User: The target is a JAB domain-containing protein from Acidianus: MGSIERCGIIVDGVFYEVDNISSNPYEFIMNPEEFYSIIKNGKELQAIVHTHVKSCTPSDFDVENMKIWKVYWIIISSDCIKAYKYSSSLGVIEVDINSLPFEVSDNFFVKLLK

The starting design is an 83-residue minibinder: MTNIQIIVALFMAAYELKKTGSPEKAKAKILKDYGNPKVLALADPVLDAYLALVEKFKKDPNPIKPYQEITFVIFRMVEEAYN

In silico complex, binder last:
Amino acid sequence: MGSIERCGIIVDGVFYEVDNISSNPYEFIMNPEEFYSIIKNGKELQAIVHTHVKSCTPSDFDVENMKIWKVYWIIISSDCIKAYKYSSSLGVIEVDINSLPFEVSDNFFVKLLK
Amino acid sequence: MTNIQIIVALFMAAYELKKTGSPEKAKAKILKDYGNPKVLALADPVLDAYLALVEKFKKDPNPIKPYQEITFVIFRMVEEAYN
């Protein structure tokens, strides 16, 4: 895995990797056709997941998107995994992974960090 | 159709416009694959907004800057129209 971020979504408790179509190595944009095909028919989007080359700190791009996509955000790096959400009163806040309403398993790490 | 699904469908329209350069092809794709009336009602405004972003960022060295920015516009339009 080079400098290109990988990404995916959790829908109804299930993780789906989605192709990252961004040409910018520090940002991701999910393929919207894949994204829509997963969430259509009323399924619940629970989280957005992506990798960083280093650290699990949200980028400015991540923060701006958290304000829009108000779901859990999971950032995975080689030595960490962290979850976040955006609060209108507090800004971006870190969430305990064990408190999430879906399982975050080592399989996320294996699929995203090959 | 939830607002998130509408937003993603409209983002698909912008993506098709980015790939093809054709608003007509973008609308045809949405009609064919995502023909929800709420999506169709906002398709023209979204495509117009995307083209305006292309002009706004024509000197930006990031070739996908308008595409990165359109998500914020789509979210606002859907919230204003359907919330």

Where do they meet?

Reply: Binder helix 1 lies against the target's Pro32, Glu33, Tyr36 and Ile39. Binder helix 4 reaches target loop residues Ser22, Glu27 and Ile29, along with Ile68 and Trp69. All structures and binding effects here are computed predictions, not measurements.

User: Each step modifies the best binder so far, the template. What do Ile64Val and Phe75Tyr do together?

Reply: Predicted binding is about the same. On helix 4, the smaller Val64 touches target Ile29 in place of Ser22, while Tyr75 rests on target Ile68 as phenylalanine does. Neither substitution is kept.

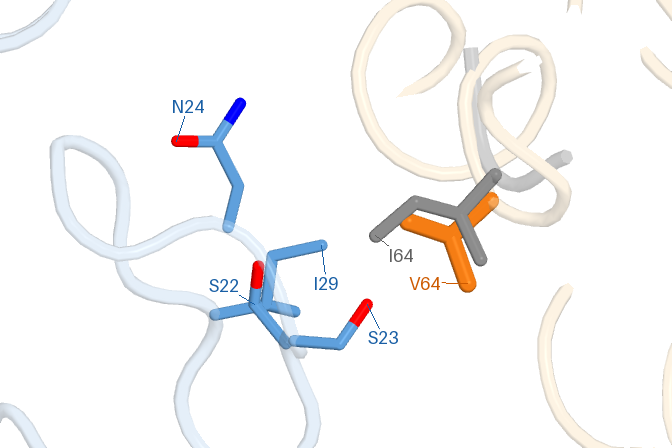
Ile64Val is shown near target Ser22 and Ile29, with the old side chain gray, the new one orange and target residues blue. Throughout, dashed lines are the polar contacts of just the one model drawn; a bond that most other predictions lack is treated as absent in the text.

User: What about Phe75Val?

Reply: It makes no appreciable difference to predicted binding, so the template stays. Valine still reaches target Ile68, suggesting that this contact does not require a ring.

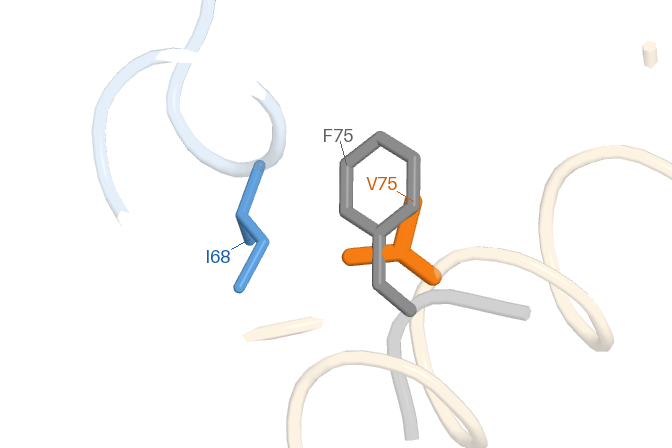
Phe75Val is shown beside target Ile68.

User: And Tyr15Met, on helix 1?

Reply: This is predicted to weaken binding and is dropped. Tyr15 lies against target Ile21 and Pro32, whereas the variant cannot be placed reliably. A flexible chain may be a poor replacement for the broad ring.

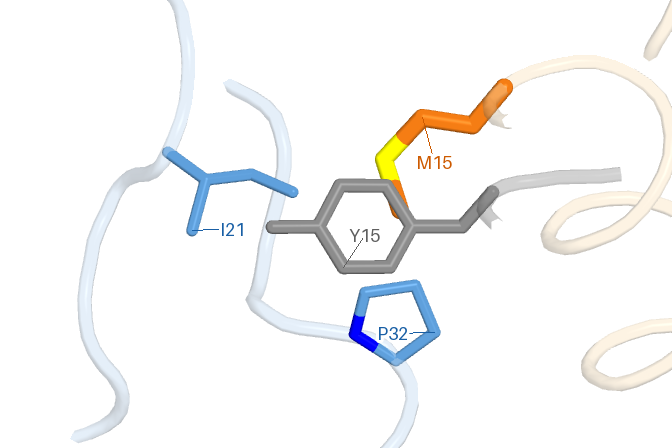
Tyr15Met is shown with target Ile21 and Pro32.

User: What if Tyr15Met comes with Phe72Arg?

Reply: The pair is also predicted to weaken binding and is discarded. It removes both the tyrosine and the Phe72 ring that touches target Ile68. The new arrangement is uncertain, and arginine's share of the loss is unknown.

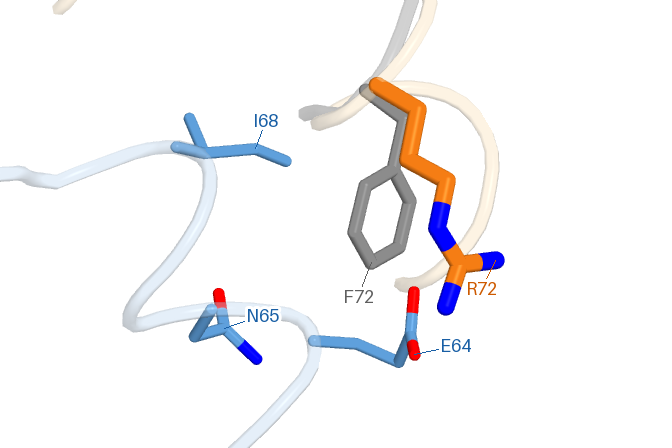
Phe72Arg is overlaid on the earlier design's pose, near target Glu64, Asn65 and Ile68.

User: How does Ala9Phe fare?

Reply: Modelled binding hardly changes, and alanine stays. Ala9, on helix 1, sits against target Tyr36, which the larger phenylalanine only grazes. Binder Val8 also loses touch with target Trp69.

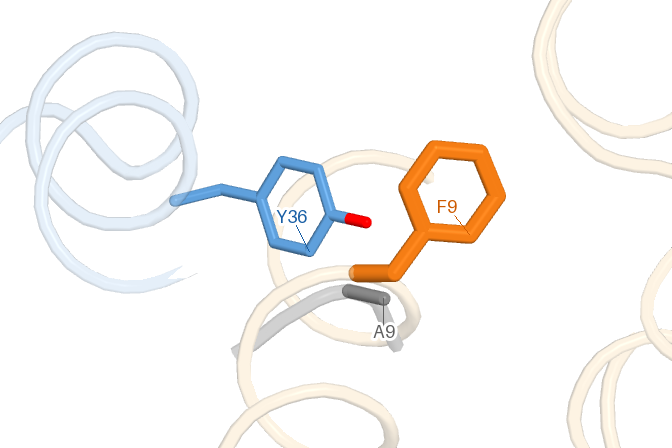
Ala9Phe is shown beside target Tyr36.

User: What happens with Phe75His?

Reply: It is predicted to strengthen binding, and His75 enters the template. Histidine keeps phenylalanine's contact with target Ile68, hydrogen-bonds to that residue's backbone and also meets target Trp69. A compact ring with a polar nitrogen probably suits this spot, since neither tyrosine nor valine makes that bond.

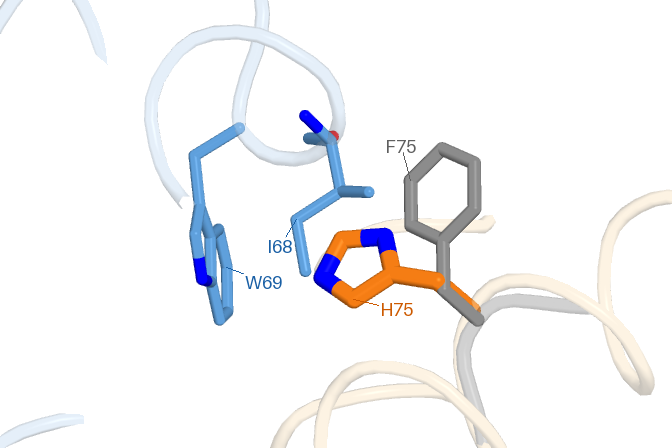
Phe75His is shown with target Ile68 and Trp69.

User: On that template, what do Met1Gln and Phe72Tyr do?

Reply: They leave predicted binding level and are not kept. Met1, in the binder's opening loop, touches target Tyr36, but glutamine finds no lasting partner. Tyr72 retains the contact with target Ile68 and loses that with Glu64. Binder Gln5 also loses its hydrogen bond to the backbone of target Lys40.

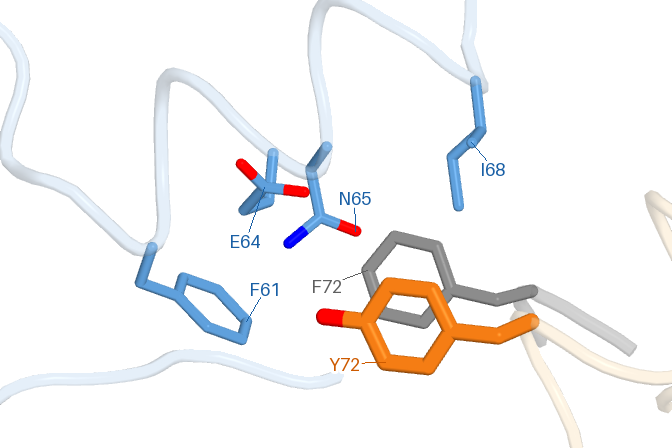
Phe72Tyr is shown among target Phe61, Glu64, Asn65 and Ile68.

User: And Ile4Thr with Phe72Arg?

Reply: Together they are predicted to weaken binding, so the template stands. Ile4, on helix 1, rests on target Leu45, while threonine only brushes Leu45 and Ile39. Arg72 stays on target Ile68 and forms a salt bridge with Glu64, but binder Phe11 and Ile64 lose target Ile29 and Ser22, respectively. Lost packing may outweigh the charge pair, though neither substitution can be blamed alone.

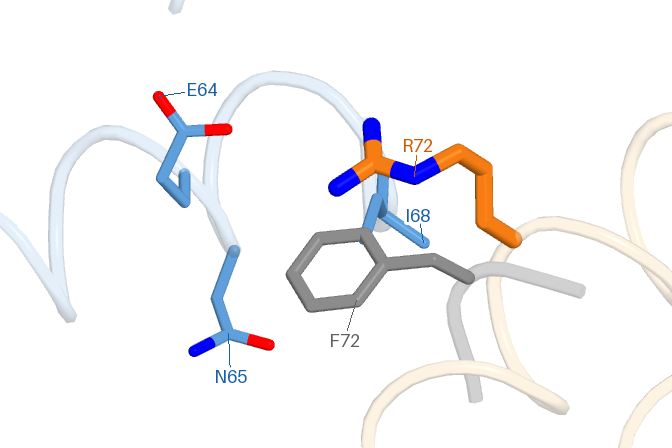
Phe72Arg is shown with target Glu64, Asn65 and Ile68.

User: What does Tyr15Ile do?

Reply: It is predicted to weaken binding greatly, and tyrosine stays. No dependable placement emerges for this variant. Since methionine also falls short, covering target Ile21 and Pro32 seems to take more than hydrophobicity, perhaps a flat ring.

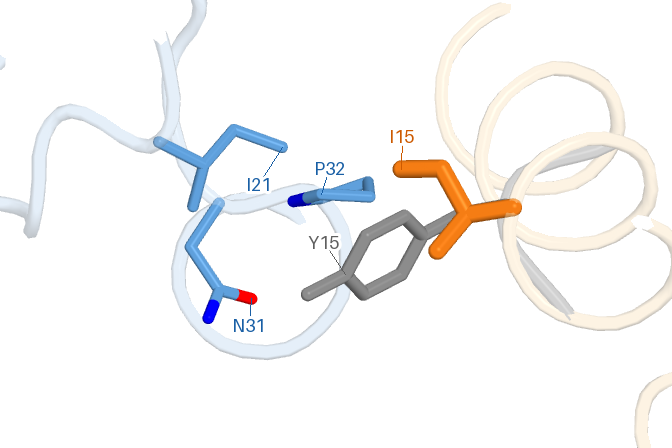
Tyr15Ile is overlaid on the earlier design's pose, near target Ile21, Asn31 and Pro32.

User: How about Ile64Leu?

Reply: Binding is expected to stay much the same, so leucine is not adopted. It keeps the contact with target Ser22 and adds Ile29, but that extra packing apparently counts for little.

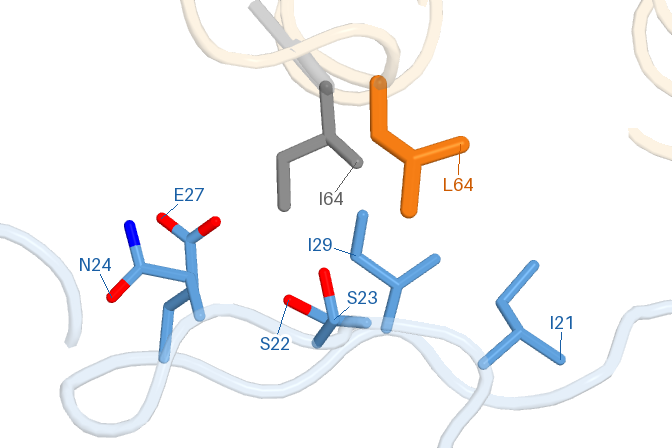
Ile64Leu is shown near target Ser22, Ser23 and Ile29.

User: And Ile7Leu, on helix 1?

Reply: The predicted effect is neutral, leaving the template as it is. Both isomers lean on target Trp69. Other contacts shift and may cancel out: binder Phe11 trades target Ile29 and Pro32 for Trp69, which binder His75 loses, while binder Lys19 gains a salt bridge to target Glu33.

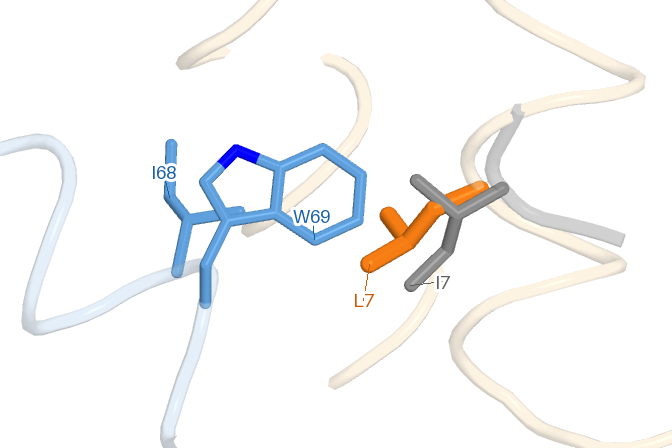
Ile7Leu is shown with target Ile68 and Trp69.

User: What comes of Met12Trp plus Gln68Glu?

Reply: No clear change in binding is predicted, and the pair is set aside. On helix 1, Trp12 adds target Tyr36 to methionine's contacts with Pro32 and Glu33. On helix 4, Glu68 replaces a hydrogen bond to target Glu27 with a nearby like charge, and binder Lys29 loses its salt bridge to target Glu33. Wider packing may offset poorer electrostatics.

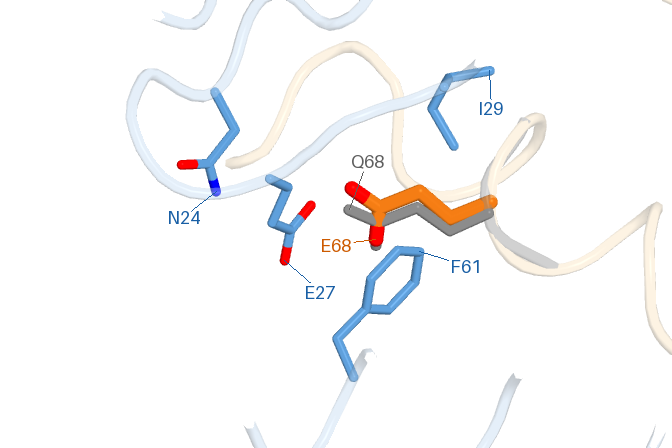
Gln68Glu is shown near target Glu27, Ile29 and Phe61.

User: What about Tyr34Val, on helix 2?

Reply: This substitution is predicted to strengthen binding greatly, and it joins the template. Valine touches target Tyr36, as tyrosine does, while target Glu33 gains a contact with binder Tyr15 and a salt bridge with binder Lys19. The smaller side chain may let the binder settle better, but these contacts do not fully explain so large a gain.

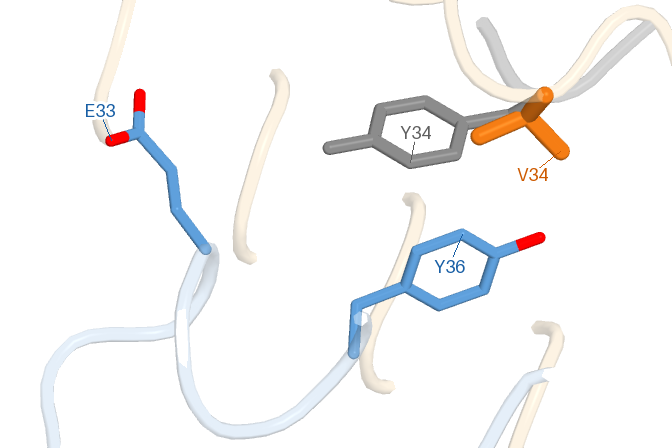
Tyr34Val is shown with target Glu33 and Tyr36.

User: How does Gln68Met compare with that template?

Reply: It comes out about even in predicted binding, so glutamine remains. Methionine keeps the contacts with target Ile29 and Phe61 and lies against Glu27 without hydrogen-bonding, which suggests that the bond is replaceable.

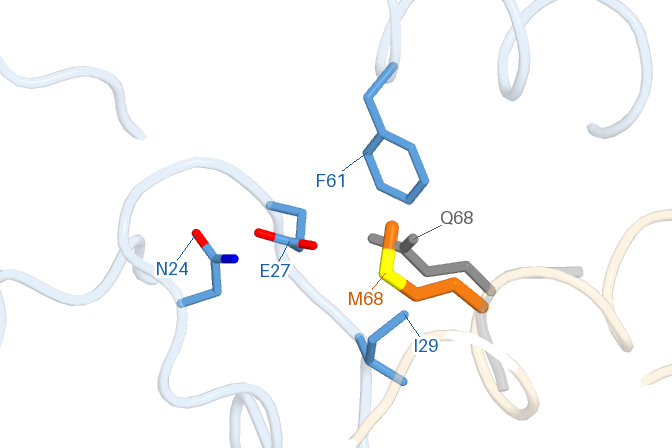
Gln68Met is shown near target Glu27, Ile29 and Phe61.

User: And Met1Arg?

Reply: Predicted binding holds steady, and the template is unchanged. Arginine gives up methionine's contact with target Tyr36 and settles on no other target residue. Binder Gln5 again loses its bond to the backbone of target Lys40, so neither interaction appears essential.

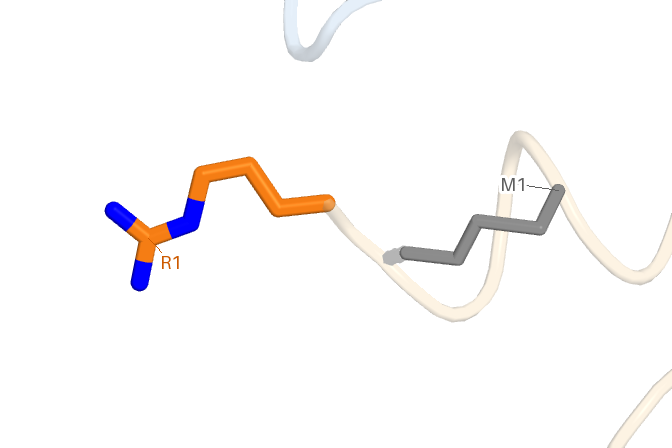
Met1Arg is shown with the old binder overlaid on the new pose and no target residue near enough to draw.

User: What do Met12Trp and Ile64Asp do together?

Reply: The combination is predicted to strengthen binding, and both are kept. Trp12 adds target Pro32 to this template's contacts with Glu33 and Tyr36. Where Ile64 simply touches target Ser22 and Ile29, Asp64 keeps Ile29 and hydrogen-bonds to Ser22 and to both the side chain and backbone of Ser23. Binder Thr71 gains a hydrogen bond to target Trp69, although binder Tyr15, Lys19 and Lys29 lose contacts with target Glu33. A carboxylate plausibly suits the serine loop better than isoleucine, valine or leucine, but no step isolates either substitution.

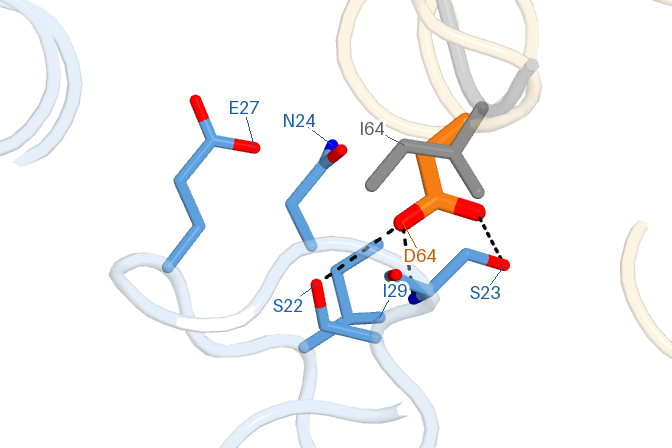
Ile64Asp is shown near target Ser22, Ser23 and Ile29.

User: Which design is best overall?

Reply: The one carrying Met12Trp, Tyr34Val, Ile64Asp and Phe75His, which has a confidently modelled interface and is predicted to bind far more strongly than the start: MTNIQIIVALFWAAYELKKTGSPEKAKAKILKDVGNPKVLALADPVLDAYLALVEKFKKDPNPDKPYQEITFVIHRMVEEAYN

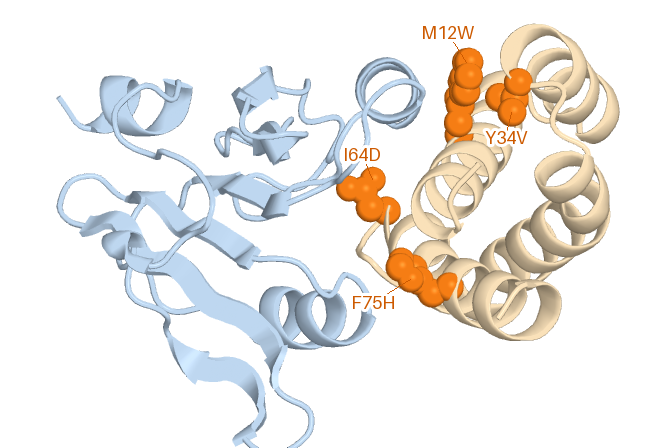
The final complex is shown with the target pale blue, the binder pale orange and side chains that differ from the start as orange spheres.

User: What does this target want from a binder?

Reply: The predictions favor a largely hydrophobic face on binder helix 1, with Val8, Phe11, Trp12 and Tyr15 covering the target from Ile21 and Pro32 across to Tyr36 and Ile39. Beside target Tyr36, they strongly prefer a small valine to tyrosine at binder position 34. On helix 4, they favor side chains that both pack and hydrogen-bond: His75 at target Ile68, and Asp64, in combination with Trp12, at the target's serine loop.

They argue against replacing binder Tyr15 with methionine or isoleucine, and against pairing Thr4 with Arg72, despite the new salt bridge. The substitutions tried at binder positions 1, 7, 9 and 68 appear tolerated but bring no predicted gain.